Designing a minibinder against adenylosuccinate lyase

The target, adenylosuccinate lyase from Flavobacteriia (possibly one domain of it): MDALVLKKELQNLKAYKEPRVRLGKICVELNLMTELILLCRPESGVSHQACWCLEQSFLLHESECYPHLKDICALFPTAINHSGMRSLTKIGYLVSKAYYSRKRHPLQSLLSIKMREQLVEGCFNELLTARGKTANLAFATKALFLLGQEFEWVHQQLPALIEEHLPNPQNAGYKSVAGKVLKNLNA

The starting binder, a 91-residue miniprotein: MREVVKEILRKLIDAIEKGDEKEALKQLVKLQKAIAQMVEEGSEESEEILQIIFSELPEPGTLAEYYRELYNIAVNKEKGLKFYSKVLKKL

A model of the two together, with the target as the first chain:
């Protein structure tokens, strides 16, 4: 499989989980991660399908994605749509969880200040714009809570950001995560 | 969009003047949300409004740096009243 065949496979991706998992695994096994990440960019025409695939690559083969973390983090400030950002905010949360863990983790030596700032930008912007997208809001909020340990201005704004979403009844599934984060911010 | 931003700024200025930090941060988030929407939309009017807001900031930067600086300005009463009133006048 080469980059052209990968793009064709991504064009045919739909909501079904199994094709995403299969293609995500193949990209790692065939060393197509650089090509996949380029296709995540907003101008590619298959951006959000590539992001869905990248999520599965990261979940299944996390350590094999570590050489690509610089390029993955560089996706966050770009104009990727909310379907793609759902996958990226999940990756952003998982990366932040590992980076700020008390336990020693290989990610802690790989994630530069610039990369962490890129995560802040993407997650903050997504939390501002992802109206009614419960998964996006939840992952962005959890990522920003962790990142806010380093970036104090994020912690100072996070209660107001969360509270902006709470009146919307479509966000009922978000309220549990929001409540936990608000409680921890006040501790 | 222009009228929405003006109304947010009026409320933000009022909250800063009164020392109502909770209300000021609420209006700041609404401003940052409007900025994010205008960046995404990319219309001529949106770019015009964004230029007015960003040209008053001390240095060019990333979007995150602009969000941070708008926060730093909003939580300083003297700077906040000066900056946000100037932006409102230009809109």
């Amino acid at each position: 499989m080469d980059a052209l065949v990968l793009k064709k496979e991504l064009q045919n991706l739909k909501a079904y989980k199994e094709p995403r998992v299969r293609l995500g695994k193949i990209c790692v096994e065939l060393n197509l991660m650089t090509e996949l990440i380029l296709l995540c960019r907003p101008e590619s025409g298959v951006s959000h399908q590539a992001c869905w695939c990248l999520e599965q690559s990261f979940l299944l083969h996390e350590s094999e994605c570590y050489p690509h973390l610089k390029d993955i983090c560089a996706l966050f400030p770009t104009a990727i749509n909310h379907s793609g950002m759902r996958s990226l905010t999940k990756i952003g949360y998982l990366v932040s969880k590992a980076y700020y863990s008390r336990k020693r983790h290989p990610l802690q030596s790989l994630l530069s200040i610039k990369m962490r700032e890129q995560l802040v930008e993407g997650c903050f912007n997504e939390l501002l714009t992802a109206r009614g997208k419960t998964a996006n809001l939840a992952f962005a909020t959890k990522a920003l809570f962790l990142l806010g340990q380093e970036f104090e201005w994020v912690h100072q704004q996070l209660p107001a950001l969360i509270e902006e979403h709470l009146p919307n009844p479509q966000n009922a599934g978000y309220k549990s995560v929001a409540g936990k984060v608000l409680k921890n911010l006040n501790a | 969009m222009r009228e929405v931003v003006k109304e947010i700024l009026r409320k933000l200025i009022d909250a800063i003047e009164k020392g109502d930090e909770k209300e000021a941060l609420k209006q700041l988030v609404k401003l940052q949300k409007a900025i994010a929407q205008m960046v995404e939309e990319g219309s001529e009017e949106s770019e015009e409004i964004l230029q007015i807001i960003f040209s008053e900031l001390p240095e060019p930067g990333t979007l995150a740096e602009y969000y941070r600086e708008l926060y730093n300005i909003a939580v300083n009463k003297e700077k906040g009243l000066k900056f946000y009133s100037k932006v409102l006048k230009k809109l």

The site is mostly helical. One target stretch presents Glu121, Phe124, Asn125 and Leu128, and another runs from Trp153 to His165. The binder meets them with its helices 2 and 4. Every structure and effect here is computed rather than measured, each outcome coming from a comparison of modelled interfaces.

1. With p.Tyr67Ile/p.Arg68Met/p.Tyr71Met in helix 4, does the binder become less sticky toward the target? Result: Yes, it is predicted to be far less sticky, and the model cannot place it reliably. Originally all three residues touch the target's Trp153. Tyr67 also meets Phe124 and Leu128 and hydrogen-bonds to Asn125, while Tyr71 lies against Gln156 and Gln157. Losing the rings may cost a broad contact surface, but no single mutation can be blamed.

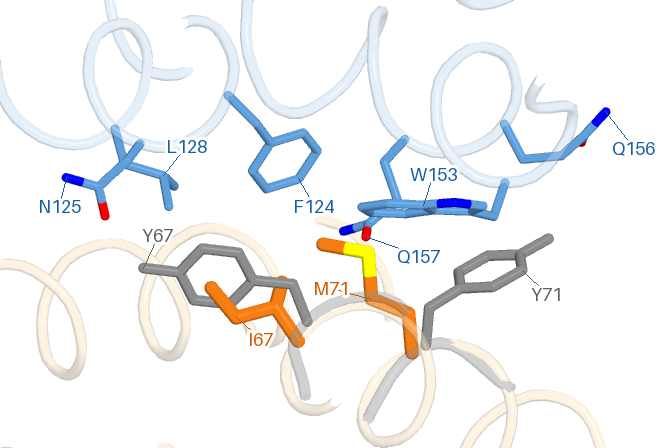
p.Tyr67Ile/p.Tyr71Met overlaid on the earlier pose near target Phe124 and Trp153, with old side chains gray, new ones orange and target residues blue. Each close-up shows one of several predicted models, with close polar atoms joined by dashes; the text follows the consensus of the predictions, so the two can differ.

2. Suppose p.Leu63Ala is introduced into helix 4. What happens to binding? Result: It would probably weaken greatly. The contacts do not explain this: alanine touches the target's Glu121 as leucine does, and adds a backbone hydrogen bond to it. Perhaps the larger side chain supports the binder's own structure.

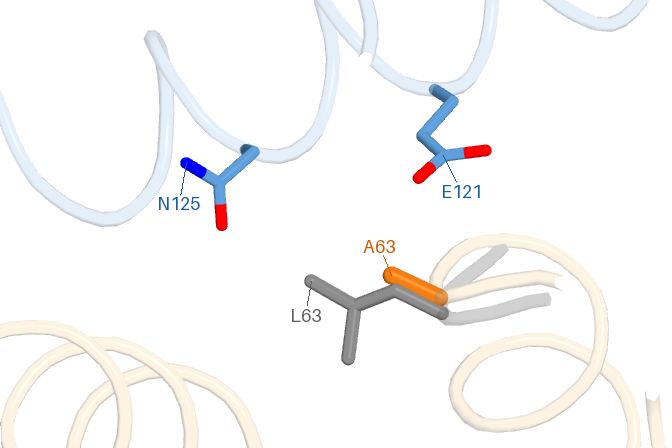
p.Leu63Ala beside target Glu121 and Asn125.

3. Does p.Lys22Gly/p.Leu28Pro/p.Gln32Arg, in helix 2, undermine the best design so far? Result: Yes, severely, according to the prediction, which finds no dependable binding arrangement. Lys22 and Leu28 only graze the target, but Gln32 rests against its Phe124 and Leu128 and hydrogen-bonds to Gln157. Glycine and proline both tend to destabilise helices, so the damage could lie in the fold, the interface or both.

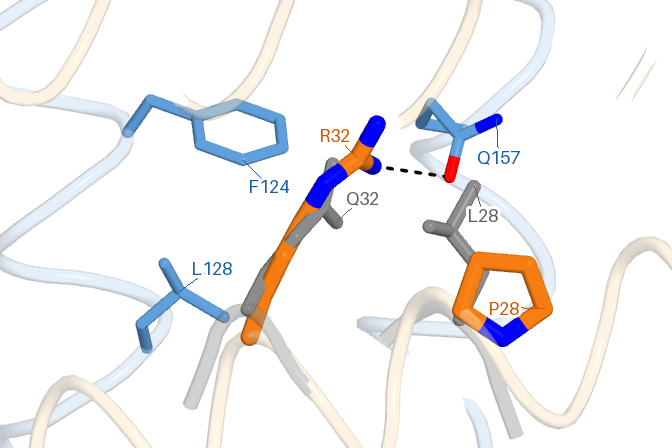
p.Leu28Pro/p.Gln32Arg with target Phe124, Leu128 and Gln157.

4. How does p.Tyr67Ala affect recognition of the target? Result: Predicted recognition suffers badly. Alanine keeps only the contact with target Phe124, giving up Leu128, Trp153 and the hydrogen bond to Asn125. The binder's Gln32 and Ala36 also lose nonpolar contacts, and gains elsewhere, including a salt bridge from its Glu40 to Arg131, do not compensate. The ring seems to seat both helices on this hydrophobic patch.

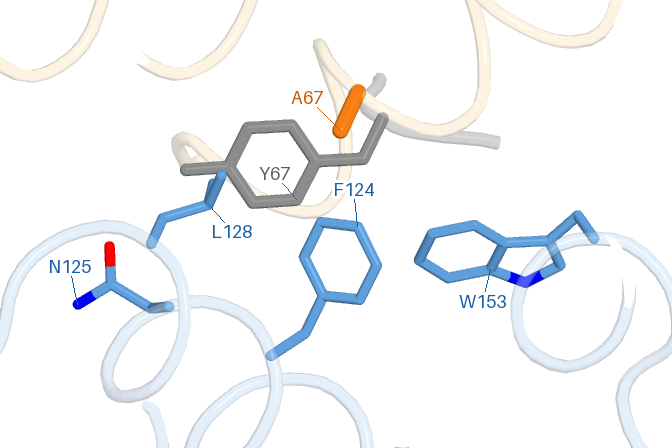
p.Tyr67Ala facing target Phe124, Asn125, Leu128 and Trp153.

5. Is the binder less sticky with p.Leu28Asn/p.Ala64Lys/p.Tyr67Val? Result: Yes, much less so in the model. Asn28 gains a hydrogen bond to target Gln157, and position 64, in helix 4, trades Glu121 for the loop residue Pro77. The binder's Arg68 also pairs with Glu117. Val67 reaches Phe124 and Trp153 but neither Leu128 nor Asn125, suggesting again that new polar contacts cannot replace the ring.

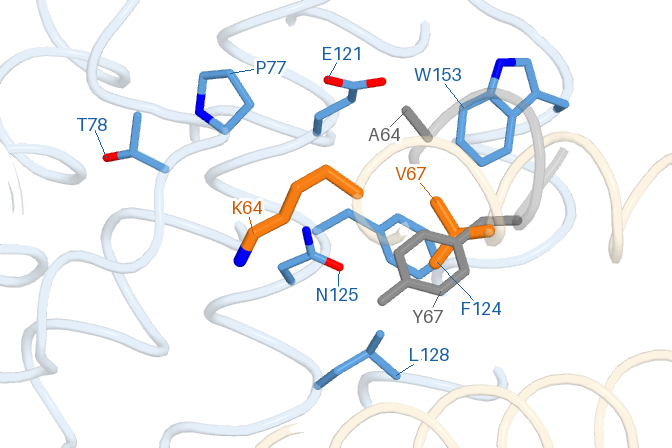
p.Ala64Lys/p.Tyr67Val near target Pro77, Glu121, Phe124 and Trp153.

6. What would p.Val39Ile, in helix 2, do to binding? Result: Probably little at all. Neither side chain makes lasting contact with the target, so the extra carbon has nothing there to cover. A backbone hydrogen bond appears between binder Ala64 and target Glu121 without evident benefit, and valine stays.

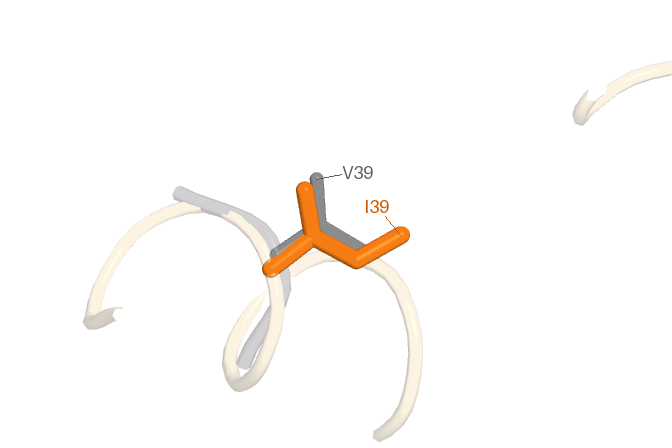
p.Val39Ile, with no target residue close enough to draw.

7. Does p.Leu25Lys/p.Lys33Ile/p.Arg68Lys undercut what the binder already does well? Result: Yes, predicted binding weakens. In helix 2, Lys25 turns a glancing contact with target Gln156 into a hydrogen bond, and Ile33 keeps Leu128 while adding Glu164. Lys68 still touches Trp153, but the binder's Leu63 leaves Glu121. These contacts offer no clear cause.

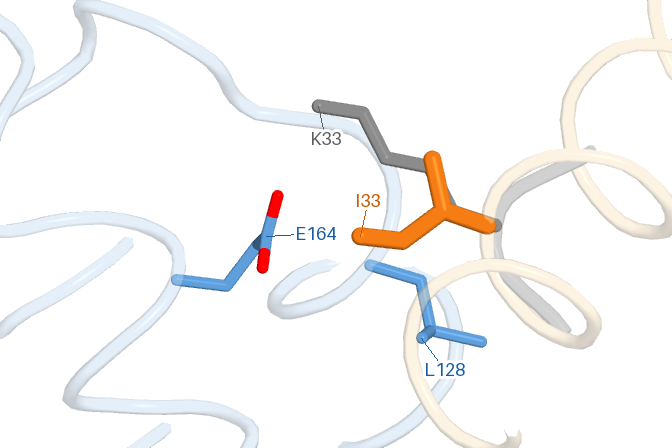
p.Lys33Ile beside target Leu128 and Glu164.

8. What is the effect of p.Gln32Glu/p.Tyr67Ile/p.Tyr71Val on recognition? Result: It is predicted to suffer heavily, and the binder's placement becomes uncertain. Both tyrosines that lie against target Trp153 are gone, and a negative charge replaces the neutral amide beside Phe124 and Leu128. Either change could plausibly hurt.

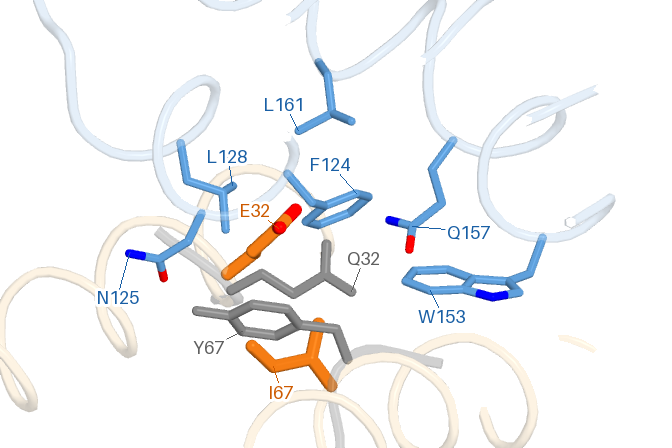
p.Gln32Glu/p.Tyr67Ile overlaid on the earlier pose, near target Phe124, Leu128, Trp153 and Gln157.

9. Does p.Leu25Asp/p.Val29Phe/p.Leu63Gln make the binder less sticky? Result: Yes, far less by prediction, with no trustworthy model of the complex. Val29, in helix 2, fits against the target's Ala160, Leu161 and Glu164, where phenylalanine may be too bulky. Two leucines also turn polar, so the cause remains open.

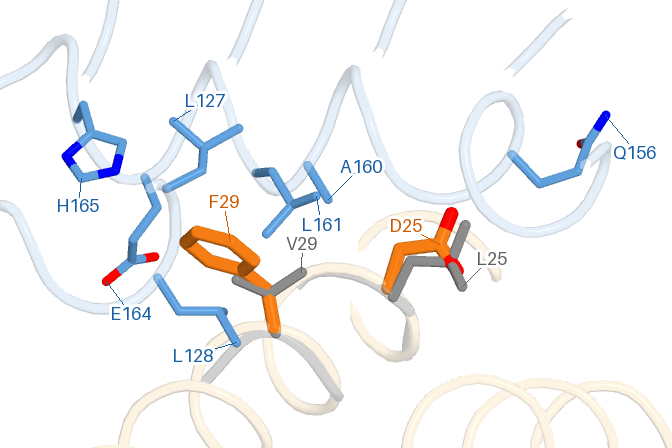
p.Leu25Asp/p.Val29Phe overlaid on the earlier pose, near target Gln156, Ala160, Leu161 and Glu164.

10. Suppose the binder carries p.Lys30Gly/p.Lys33Arg/p.Tyr67Phe. How does binding respond? Result: It would probably weaken. Gly30, in helix 2, gives up a salt bridge to target Glu164. Arg33 forms its own and hydrogen-bonds to the Leu128 backbone, but brings positive charge near Arg131. Phe67 keeps the ring contacts yet has no hydroxyl for Asn125. Each mutation carries a possible cost.

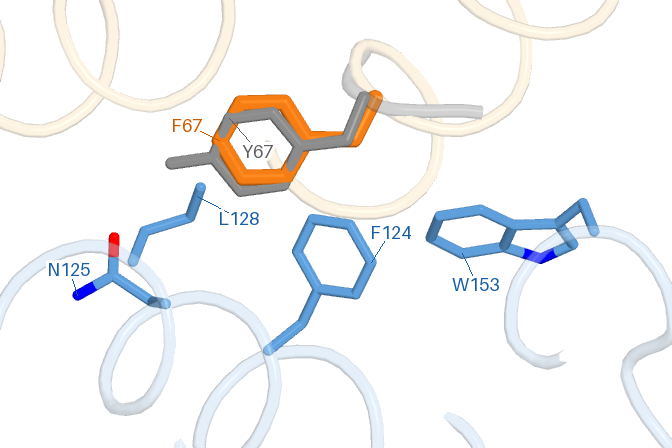
p.Tyr67Phe among target Phe124, Asn125, Leu128 and Trp153.

11. Does p.Ala64Gln undermine the best design so far? Result: Yes, it is predicted to bind less well. Glutamine keeps alanine's contact with target Glu121 and adds a backbone hydrogen bond, while binder Leu28 settles against Gln157. The contacts alone do not account for the loss, though a polar amide may be poorly suited to the nearby Val120 and Trp153.

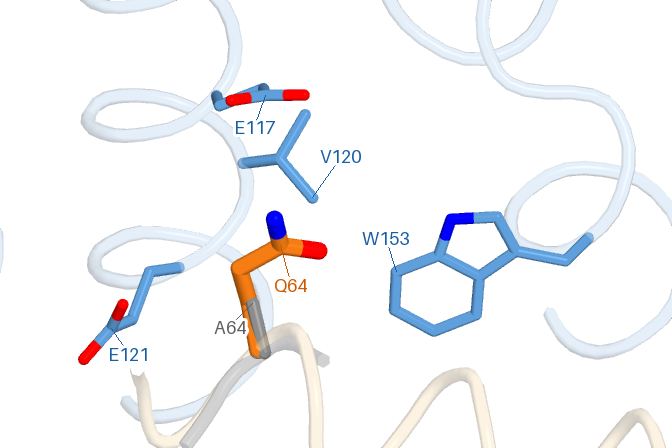
p.Ala64Gln near target Glu117, Val120, Glu121 and Trp153.

12. How does p.Lys33Met affect recognition? Result: Predicted recognition improves. Lysine touches only the target's Leu128, whereas methionine also reaches Glu164 and His165, although binder Leu63 slips off Glu121. A flexible, uncharged chain probably suits the hydrophobic Leu128 and avoids repulsion from Arg131. This candidate becomes the best design so far, and Met33 is carried forward.

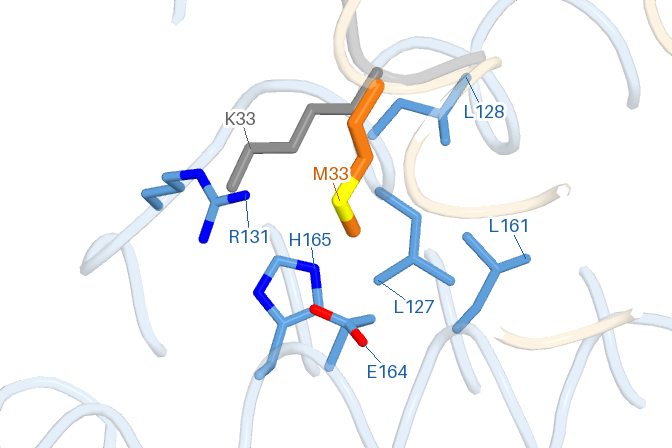
p.Lys33Met among target Leu128, Arg131, Glu164 and His165.

13. With p.Tyr71Lys, does the binder lose stickiness? Result: Yes, a great deal in the prediction, which can no longer position it with confidence. Tyrosine lies against the target's Trp153, Gln156 and Gln157, and a thin, charged chain presumably cannot replace its flat face. This time the loss traces to position 71 alone.

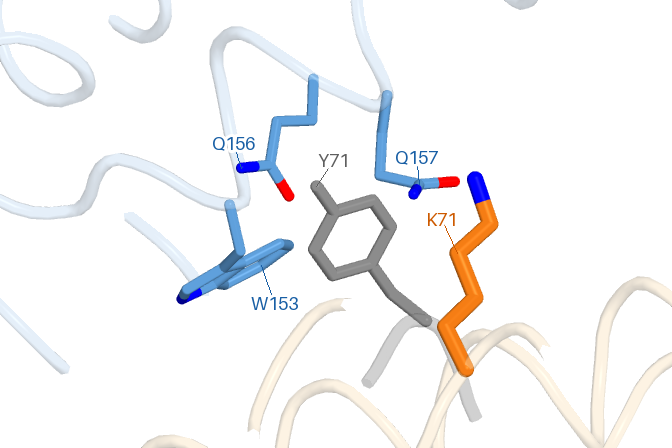
p.Tyr71Lys facing target Trp153, Gln156 and Gln157.

14. What would happen to binding with p.Glu59Val, in a binder loop? Result: Probably very little. Neither residue holds a contact with the target, which is likely why removing the charge hardly registers. Glutamate stays.

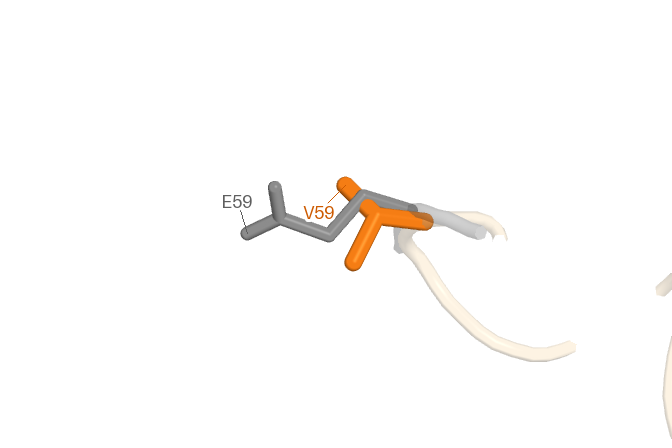
p.Glu59Val, with no target residue within drawing range.

15. Does p.Ser55Gly/p.Ala64Phe/p.Tyr67Trp undermine what the binder does well? Result: No, it is predicted to build on it. Where alanine touches only target Glu121, Phe64 also reaches Glu117, Val120, Phe151 and Trp153. Trp67 keeps all of tyrosine's partners, including the hydrogen bond to Asn125. The backbones of binder residues 61, 63 and 64 now hydrogen-bond to Glu121, and Leu63 rests against it again. Loop position 55 stays clear of the target. Added aromatic coverage is the likely benefit, though no mutation is tested alone. All three are carried forward as the best design so far.

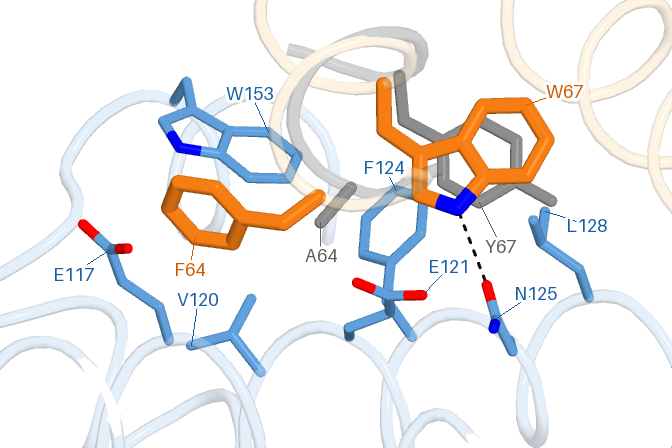
p.Ala64Phe/p.Tyr67Trp against target Val120, Glu121, Phe124, Asn125 and Trp153.

16. What does p.Leu25Met/p.Gln32Trp/p.Met33Gln do to recognition? Result: It suffers greatly in the model. Met25 meets target Gln157, but Trp32 loses both Phe124 and the hydrogen bond to Gln157, keeping only Leu128. Gln33 hydrogen-bonds to the Leu128 backbone but lets go of Glu164, and binder Ala36 leaves Leu128. The bulky tryptophan may push helix 2 out of place, though its partners could share the blame.

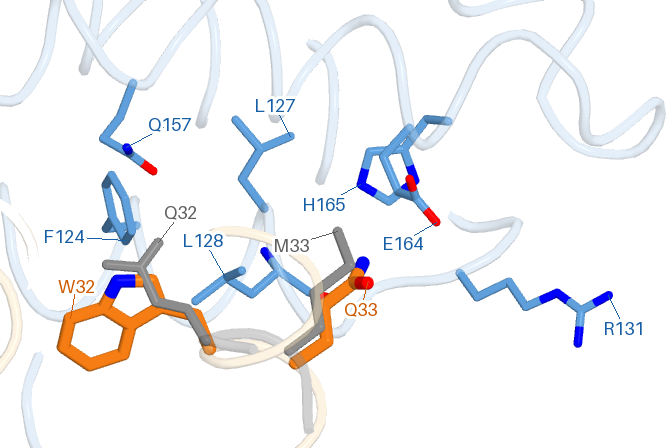
p.Gln32Trp/p.Met33Gln near target Phe124, Leu128, Gln157 and Glu164.

17. Is the binder less sticky with p.Thr62Ser/p.Leu63Lys/p.Phe64Val? Result: Yes, it is expected to be. Loop position 62 only brushes target Glu121 either way, and Lys63 scarcely reaches it despite their opposite charges. Val64 keeps Glu121 and Trp153 but loses Glu117, Val120 and Phe151. The backbone hydrogen bonds to Glu121 also vanish, suggesting that this end of helix 4 sits less snugly.

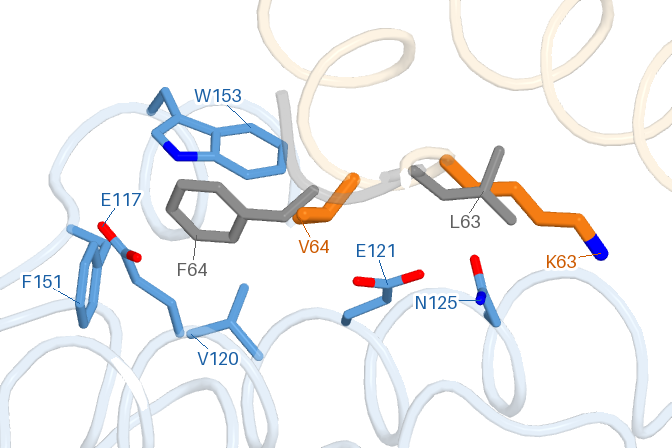
p.Leu63Lys/p.Phe64Val near target Val120, Glu121, Phe151 and Trp153.

18. Suppose p.Leu63Gln/p.Phe64Ser/p.Trp67Ser is introduced. What happens to binding? Result: It would probably weaken sharply. Gln63 moves from target Glu121 to Asn125. Both serines touch Phe124, and the Ser64 backbone hydrogen-bonds to Asn125, but neither reaches Trp153. Leu128 loses binder residues 32, 33 and 67. Small polar side chains apparently leave the hydrophobic surface poorly covered.

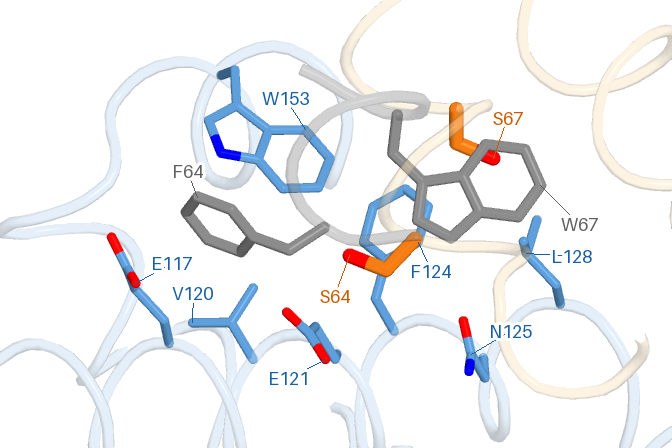
p.Phe64Ser/p.Trp67Ser near target Glu121, Phe124, Leu128 and Trp153.

The best design overall is candidate 15, carrying p.Lys33Met/p.Ser55Gly/p.Ala64Phe/p.Tyr67Trp. It is predicted to bind far better than the starting design, with a confidently modelled interface.

Its sequence: MREVVKEILRKLIDAIEKGDEKEALKQLVKLQMAIAQMVEEGSEESEEILQIIFGELPEPGTLFEYWRELYNIAVNKEKGLKFYSKVLKKL

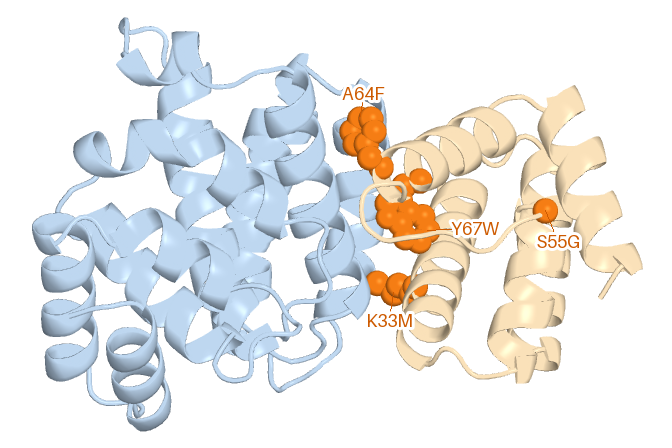
The final complex, with the target pale blue, the binder pale orange and side chains that differ from the start as orange spheres.

What does this target want from a binder? The predictions favor aromatic side chains along helix 4. These are phenylalanine at 64 against the target's Val120, Phe151 and Trp153, tyrosine at 71 against Trp153, Gln156 and Gln157, and a ring at 67 spanning Phe124, Leu128 and Trp153. That ring preferably also hydrogen-bonds to Asn125, as tryptophan and tyrosine do. Leucine is favored at 63, where the neighbouring backbone engages Glu121.

On helix 2, the predictions favor methionine over lysine at 33, beside the target's Leu128. The best design also keeps compact Val29 against Ala160 and Leu161, Lys30 paired with Glu164, and Gln32 hydrogen-bonded to Gln157, although these are only ever changed alongside other residues.

The modelled outcomes argue against shrinking 63 or 67, placing glutamine at 64 or lysine at 71 and, less certainly, crowding or breaking helix 2. The mutations at 39 and 59, away from the target, make little predicted difference, and extra hydrogen bonds or salt bridges do not appear to make up for lost hydrophobic contact.